# Shaping a minibinder against TsaE

The target is the tRNA threonylcarbamoyladenosine biosynthesis protein TsaE: MITIHNLNEMDKFAQILVKHLSAKDLILLNGDLGAGKTTLTQFIGKALGVKRTINSPTFNIIKSYTGSSIRLHHMDCYRLEGEEDDLGFDEYFEDNAIIVIEWSKFIKDFLPPNHLTINISVKDANERQVSIETHGQHYALVKEAILNELSSN

The starting design is a 64-residue minibinder: PPLSRAEYRRRFFAEFERGLREFLEDQAEDDDDDDEADARALRTFLRQVRRQIRRYRRFLRRNR

Co-folded model of the target and the binder:
Amino acid sequence: MITIHNLNEMDKFAQILVKHLSAKDLILLNGDLGAGKTTLTQFIGKALGVKRTINSPTFNIIKSYTGSSIRLHHMDCYRLEGEEDDLGFDEYFEDNAIIVIEWSKFIKDFLPPNHLTINISVKDANERQVSIETHGQHYALVKEAILNELSSN
Amino acid sequence: PPLSRAEYRRRFFAEFERGLREFLEDQAEDDDDDDEADARALRTFLRQVRRQIRRYRRFLRRNR
């Protein structure tokens, strides 16, 4: 649906995405290992004004970052495969922050029903295909706004 | 293939050490004007540690 040709275009996509997000917005990132989920998360953080380095998943599963005016909660649930324990996810979903989740299928029983999903697939060495799926009317409006801005640019 | 008990133990403590170091670094870099955020982060860390202990105990039961 949307082709991203290089890192600069991924950065621009993240900027447009963040422009239309608000507190408590939940973004799920789907894609195979190496597809660019963490790279997109890093650009989302940059667009939110996060100064600290955003890194790959660790033992802690959830890391929080202070942005210019809003906090980012980054979850990577890859290590939860096979034992999907509640780590207190609701405390993060209810916080006034943007929430970005990689590998959310491993916590599906804990996910809010409404969210925006970004699917990233490798097209070739430097190119990615990105599609946006939405659950709930709020996110449908967010998707429409993002796509309208992308088509204007 | 399944890990030996010794190998699982080594990986468990290496993972725990890495997690604790990262948690402490995050707390040192974080703004201390948000006590609820600090408490939330601690609760999450402790829940993950408890989860790993349960996995370790289960591993030992299954791999006698």

The binder lays two helices against a site made of TsaE's strands, loops and helices. The site includes the basic Arg52, Lys63 and Arg79, the aromatic Phe59 and Tyr92, and the acidic Glu83, Asp85, Glu91 and Asp95. All structures and effects on binding here are computed, not measured.

Each candidate adds substitutions to the running best, initially the starting design, and they are carried forward only if predicted binding improves. Substitutions are always in the binder, and the partners they contact are always in TsaE.

## 1. p.Glu29Asp + p.Arg51Asp

Binder Glu29, in the first helix, forms a salt bridge with TsaE's Arg52. Arg51, in the second, pairs with Asp85, rests on Leu80 and hydrogen-bonds to the backbone of Arg79 and Glu83. What do two aspartates do here?

Predicted binding is essentially unchanged. Asp29 still touches Arg52, while Asp51 faces the like-charged Asp85, and binder Arg54 loses its bridge to that residue. New contacts elsewhere may compensate.

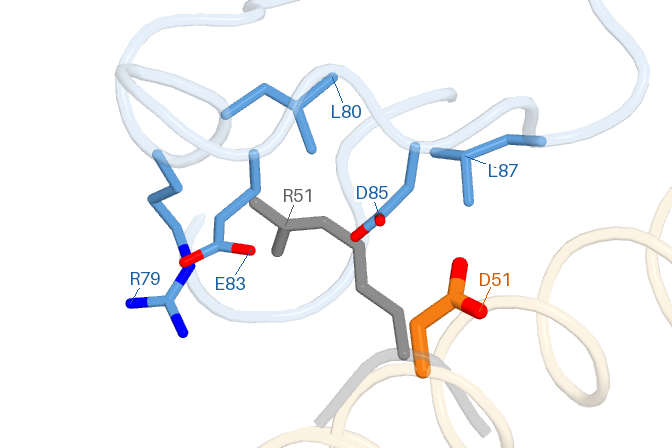
The p.Arg51Asp site near TsaE's Leu80, Glu83 and Asp85, with the old side chain gray, the new one orange and target residues blue. The close-ups each come from a single predicted structure, whose polar contacts are dashed; some don't hold up in repeat predictions, and the text doesn't count them.

## 2. p.Phe45Leu + p.Gln52Trp

Binder Phe45 and Gln52, both in the second helix, lie against TsaE's Phe59. What if one shrinks and the other grows?

The pair is predicted to be harmless. Leu45 only grazes Phe59, but Trp52 and binder Phe16 pack against it, so nonpolar contact may simply be redistributed.

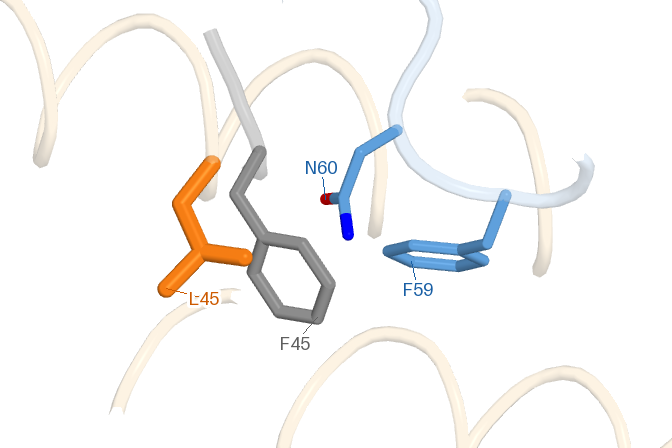
The p.Phe45Leu site with TsaE's Phe59 and Asn60.

## 3. p.Glu15Leu + p.Arg40Phe

Binder Glu15 pairs with TsaE's Arg79. Arg40, early in the second helix, pairs with Asp95 and rests on Glu91 and Tyr92. Can nonpolar side chains take over?

Predicted binding is sharply reduced. Leu15 reaches Phe59 and Phe40 adds His73 to its neighbors, but this packing apparently cannot replace the lost salt bridges.

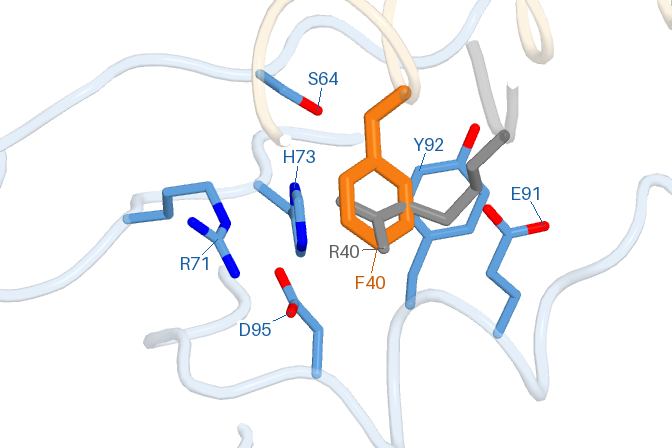
The p.Arg40Phe site with TsaE's His73, Glu91, Tyr92 and Asp95.

## 4. p.Arg43Tyr + p.Arg55Gln

Along the binder's second helix, Arg43 pairs with TsaE's Glu91 and Arg55 with Glu83. How do uncharged polar replacements fare?

They are predicted to weaken binding. Tyr43 rests on Gly88, Gln55 hydrogen-bonds to Glu83, and binder Arg47 also loses its bridge to Glu91. This acidic surface probably prefers positive partners.

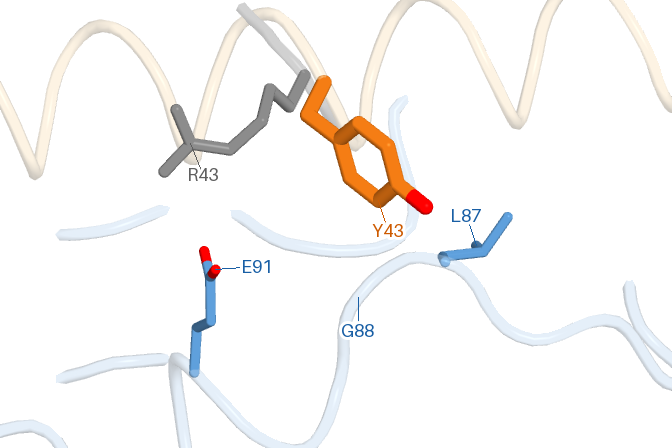
The p.Arg43Tyr site with TsaE's Leu87, Gly88 and Glu91.

## 5. p.Glu22Lys + p.Arg54Tyr

Binder Glu22, in the first helix, hydrogen-bonds to TsaE's Thr58 and pairs with Lys63, while Arg54 pairs with Asp85. What follows from reversing one charge and removing the other?

The combination is predicted to be very harmful. Lys22 sits near Lys63 and Tyr54 finds no stable partner, so repulsion likely compounds the loss of both bridges.

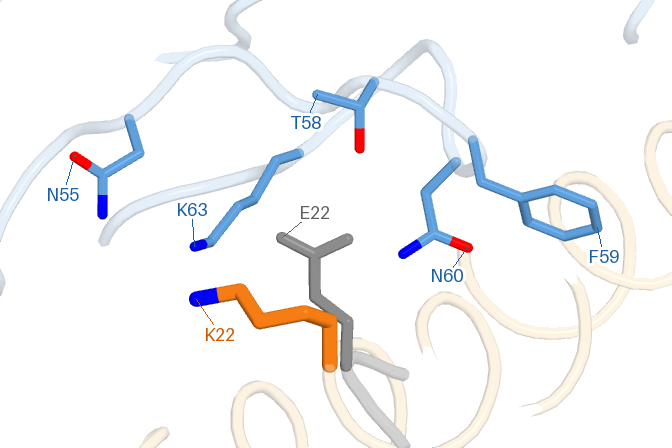
The p.Glu22Lys site with TsaE's Thr58, Asn60 and Lys63.

## 6. p.Thr44Val + p.Arg51Lys

Binder Thr44 nestles against TsaE's Ile62 and Tyr92, hydrogen-bonding to the latter. Arg51 contacts Arg79, Leu80, Glu83 and Asp85. Do chemically similar replacements matter?

Predicted binding is greatly reduced, and the binder cannot be placed reliably. Valine lacks threonine's hydroxyl, a plausible cause, but lysine's share cannot be separated.

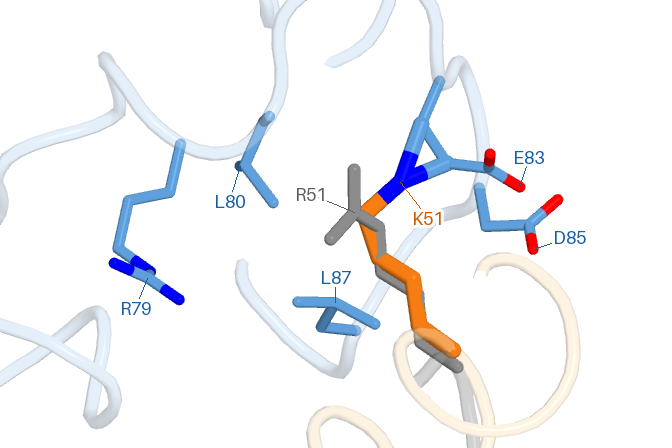
The p.Arg51Lys site with TsaE's Arg79, Leu80, Glu83 and Asp85.

## 7. p.Glu22Asp + p.Asp26Glu

Binder Glu22 contacts TsaE's Thr58 and Lys63, and Asp26, a helical turn away, pairs with Arg52. What if the two acids trade lengths?

Predicted binding is improved, and this becomes the running best. Asp22 keeps the bridge to Lys63 and packs against it. Glu26 leaves Arg52 to rest on Ser64 and hydrogen-bond to its backbone. Together, the new lengths seem to fit this strand better.

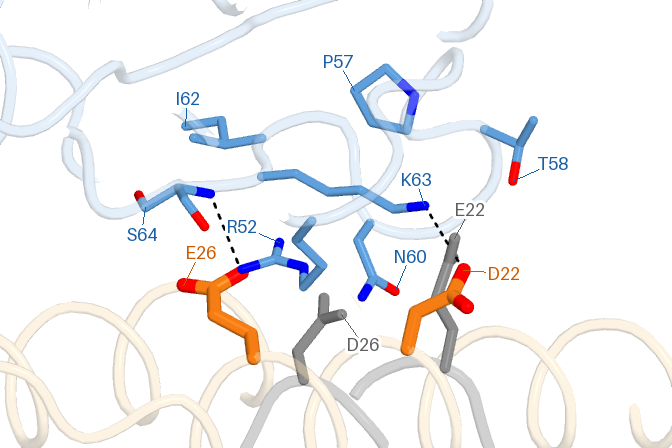
The p.Glu22Asp + p.Asp26Glu sites with TsaE's Arg52, Thr58, Lys63 and Ser64.

## 8. p.Phe16Tyr + p.Arg54Phe

Binder Phe16, in the first helix, only brushes TsaE's Phe59, while Arg54 pairs with Asp85. What do these aromatic substitutions bring?

They are predicted to weaken binding. Tyr16 remains marginal, and Phe54, like tyrosine before it, makes no lasting contact. The missing charge is the more visible explanation.

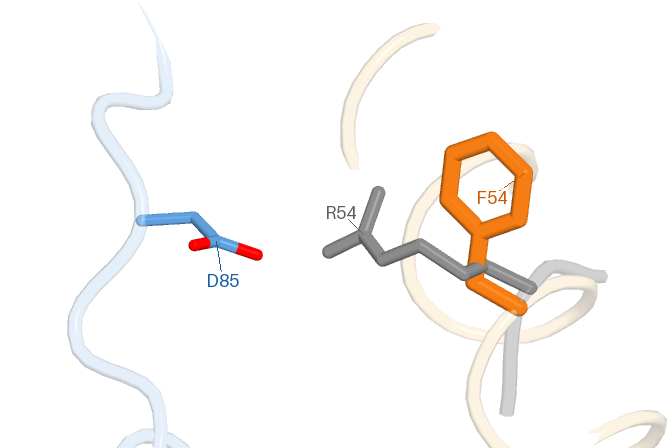
The p.Arg54Phe site with TsaE's Asp85.

## 9. p.Phe23Met + p.Ala41Val

Binder Phe23, in the first helix, makes only glancing contact with TsaE's Asn60, as does Ala41, in the second, with Tyr92. Is there room for change?

The pair is predicted to be very harmful, leaving no trustworthy binding arrangement. Such faint contacts do not explain this, though packing between the binder's helices may be disturbed.

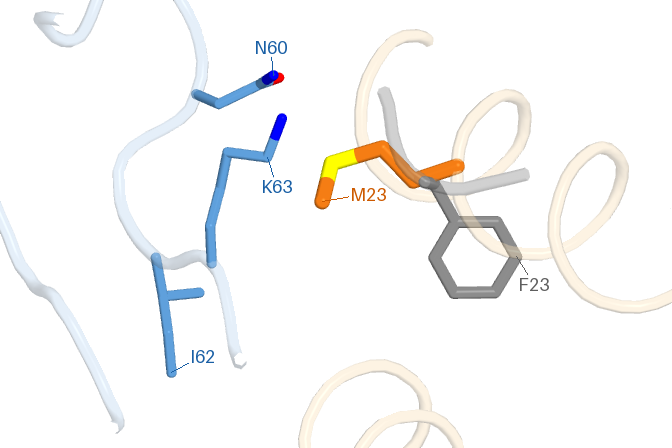
The p.Phe23Met site with TsaE's Asn60, Ile62 and Lys63.

## 10. p.Glu26Asp + p.Arg58Tyr

Binder Glu26 holds the backbone of TsaE's Ser64, and Arg58, late in the second helix, pairs with Glu83. How do a shorter acid and a ring compare?

Predicted binding is reduced. Asp26 pairs with Arg52 and Lys63, but binder Asp22 loses Lys63 and Tyr58 has no consistent partner. The two aspartates may compete for one lysine.

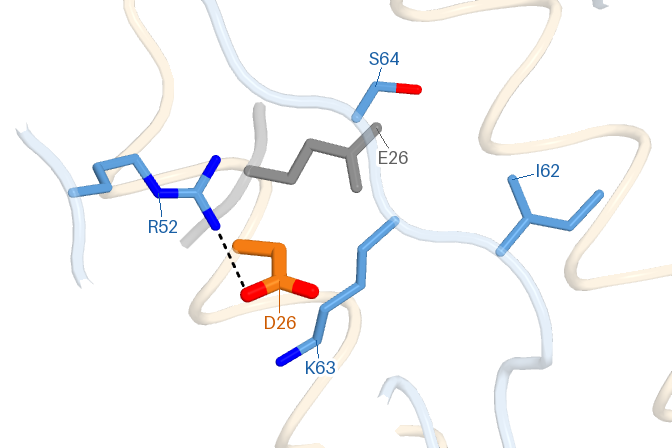
The p.Glu26Asp site with TsaE's Arg52, Lys63 and Ser64.

## 11. p.Glu26Thr + p.Arg55His

Binder Glu26 rests on TsaE's Ser64, and Arg55 pairs with Glu83. Can shorter polar side chains serve?

This candidate is predicted to weaken binding. Thr26 hydrogen-bonds to Arg52 and His55 to Glu83. Threonine is probably too short to reach Ser64, and mostly neutral histidine offers no salt bridge.

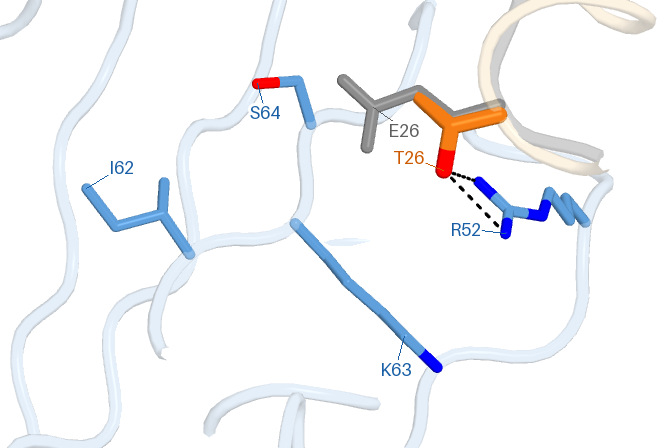
The p.Glu26Thr site with TsaE's Arg52, Lys63 and Ser64.

## 12. p.Phe23Ala + p.Glu29Arg

Binder Phe23 skims TsaE's Asn60, while Glu29 pairs with Arg52. What happens on removing the ring and reversing the charge?

Predicted binding is strongly reduced. Ala23 still skims Asn60, and Arg29 lies against Arg52 with no bridge. Repulsion, a cavity within the binder, or both could be responsible.

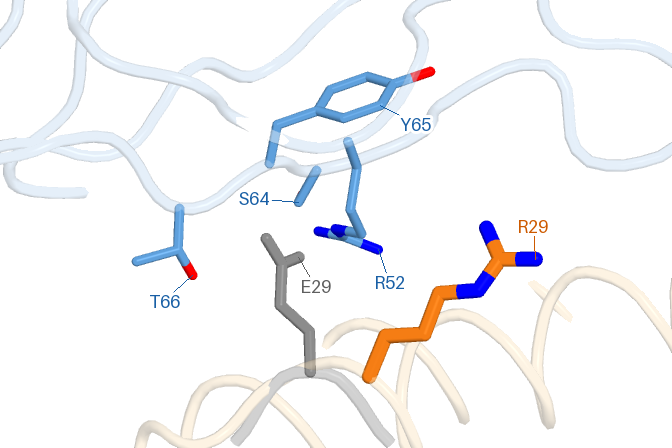
The p.Glu29Arg site with TsaE's Arg52, Ser64 and Thr66.

## 13. p.Asp22His + p.Gln52Lys

Binder Asp22 pairs with TsaE's Lys63, and Gln52 lies on Phe59. How does the site respond to histidine and lysine?

They are predicted to weaken binding greatly. His22 loses Lys63 and scarcely reaches Thr58 and Asn60. Lys52 keeps Phe59 but brings positive charge near Arg79. Both changes plausibly spoil the charge matching.

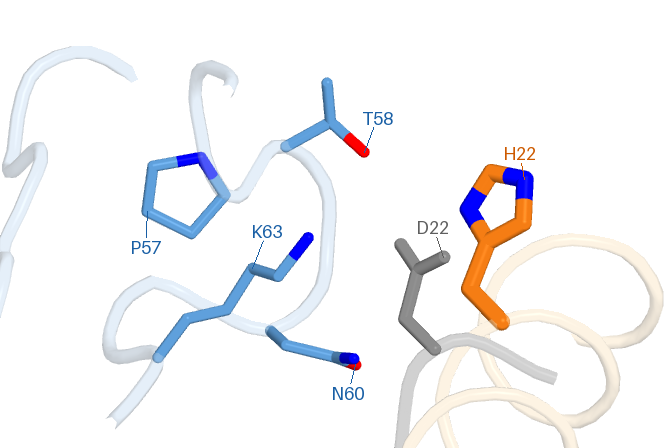
The p.Asp22His site with TsaE's Thr58, Asn60 and Lys63.

## 14. p.Glu17Ala + p.Arg51Leu

Binder Glu17, in the first helix, has no regular partner. Arg51 rests on TsaE's Leu80 and now pairs with both Glu83 and Asp85. What do two nonpolar residues do here?

The pair is predicted to be helpful and becomes the running best. Ala17 stays off the target, Leu51 packs against Glu83 and Asp85, and binder Phe12 and Phe16 settle onto Phe59. That packing may outweigh the lost bridges, consistent with aspartate being tolerated at 51. Helix-favoring alanine could also contribute.

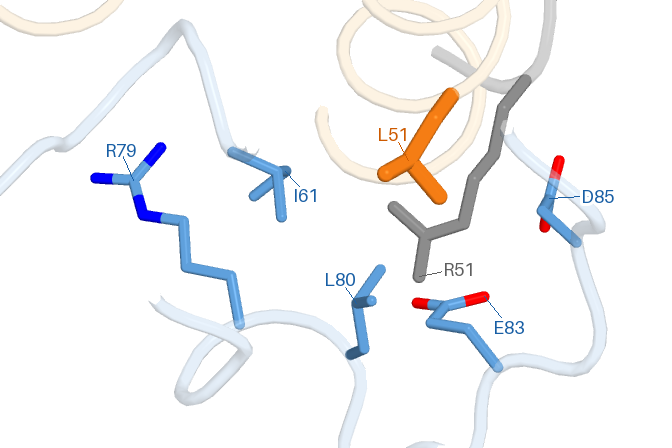
The p.Arg51Leu site with TsaE's Leu80, Glu83 and Asp85.

## 15. p.Asp30Gln + p.Arg55Lys

Binder Asp30, in the connecting loop, hydrogen-bonds to TsaE's Thr66. Arg55 pairs with Glu83 and now also lies against Arg79. Can glutamine and lysine stand in?

Predicted binding is about the same, so neither is kept. Gln30 only brushes Arg71, and binder Gln52 loses hydrogen bonds. Lys55 keeps the Glu83 bridge and bonds to Arg79's backbone, which may suffice.

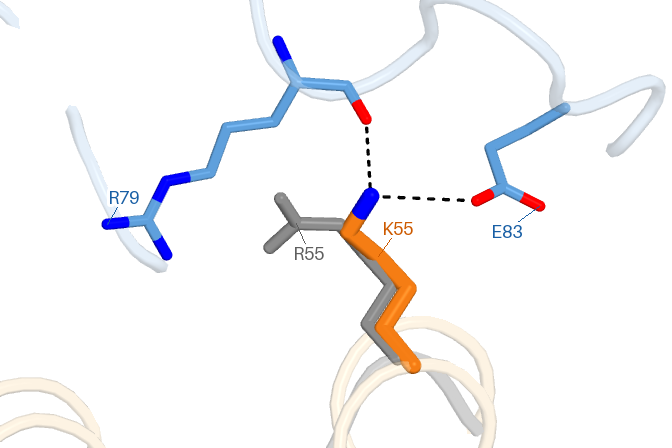
The p.Arg55Lys site with TsaE's Arg79 and Glu83.

## 16. p.Arg10Ala + p.Arg55Lys

Binder Arg10, in the first helix, makes no persistent contact, while Arg55 touches TsaE's Arg79 and Glu83. How does lysine fare alongside alanine?

The substitutions are predicted to be harmless, with no gain. Ala10 stays clear of the target and Lys55 again pairs with Glu83. Given the glutamine and histidine candidates, positive charge seems to be what counts at 55.

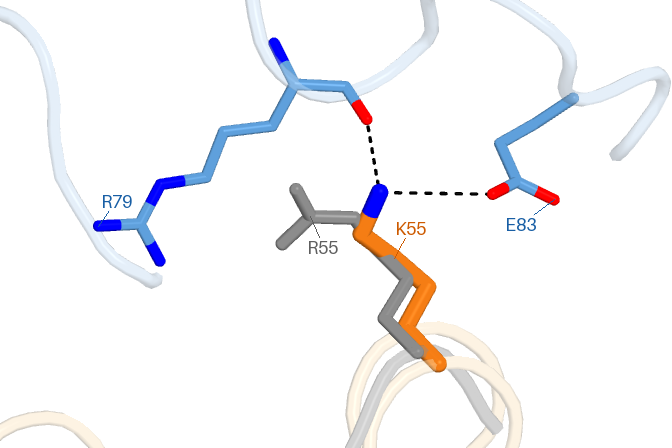
The p.Arg55Lys site beside TsaE's Arg79 and Glu83.

## 17. p.Arg40Gln + p.Arg47Met

Binder Arg40 pairs with TsaE's Asp95. Arg47, two turns along, pairs with Glu91 and hydrogen-bonds to Leu87's backbone. What if both become neutral?

Predicted binding is sharply reduced, and the binder sits differently. Gln40 hydrogen-bonds to Asp95, while Met47 lies on Glu91, Tyr92 and Asp95. The arginines probably help position this helix.

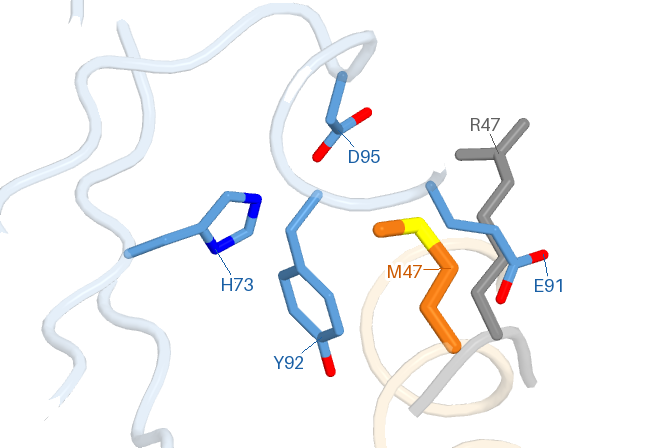
The p.Arg47Met site with TsaE's His73, Glu91, Tyr92 and Asp95, the old binder overlaid on the new pose.

## What TsaE wants from a binder

The best design overall is candidate 14, carrying p.Glu17Ala + p.Glu22Asp + p.Asp26Glu + p.Arg51Leu: PPLSRAEYRRRFFAEFARGLRDFLEEQAEDDDDDDEADARALRTFLRQVRLQIRRYRRFLRRNR

Its interface is modelled with confidence, and its predicted binding is much improved over the start.

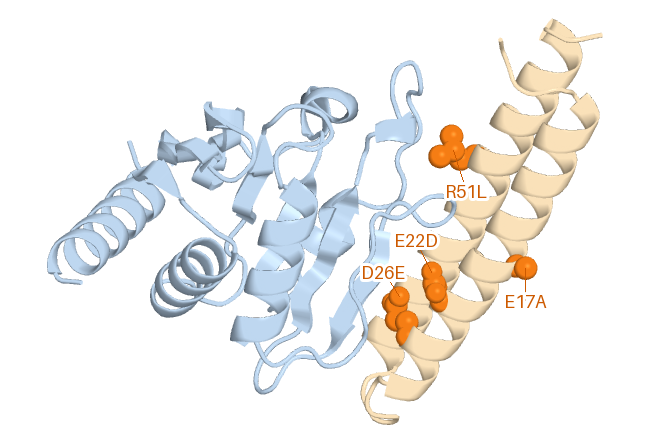
The final complex, with TsaE pale blue, the binder pale orange and side chains that differ from the start as orange spheres.

Substitutions came in pairs, so individual roles remain inferences. On the first helix, the predictions favor acids of suitable length: Asp22 against TsaE's Lys63, Glu26 reaching Ser64's backbone, and acids at 15 and 29 facing Arg79 and Arg52. On the second, they favor arginines at 40, 43 and 47 for TsaE's Glu91 and Asp95, and positive side chains at 54, 55 and 58 for Glu83 and Asp85, with lysine acceptable at 55. Position 51 accommodates leucine despite its acidic neighbors.

Between these charged patches, the favored design surrounds TsaE's Phe59 with binder Phe12, Phe16, Val49 and Gln52, while binder Gln48 bonds to the backbone of Ile61 and Ile62, and Thr44 to Tyr92. The predictions argue against positive charge at binder positions 22, 29 and 52, against aromatic replacements for the interface arginines, and for caution with Phe23, Ala41 and Thr44.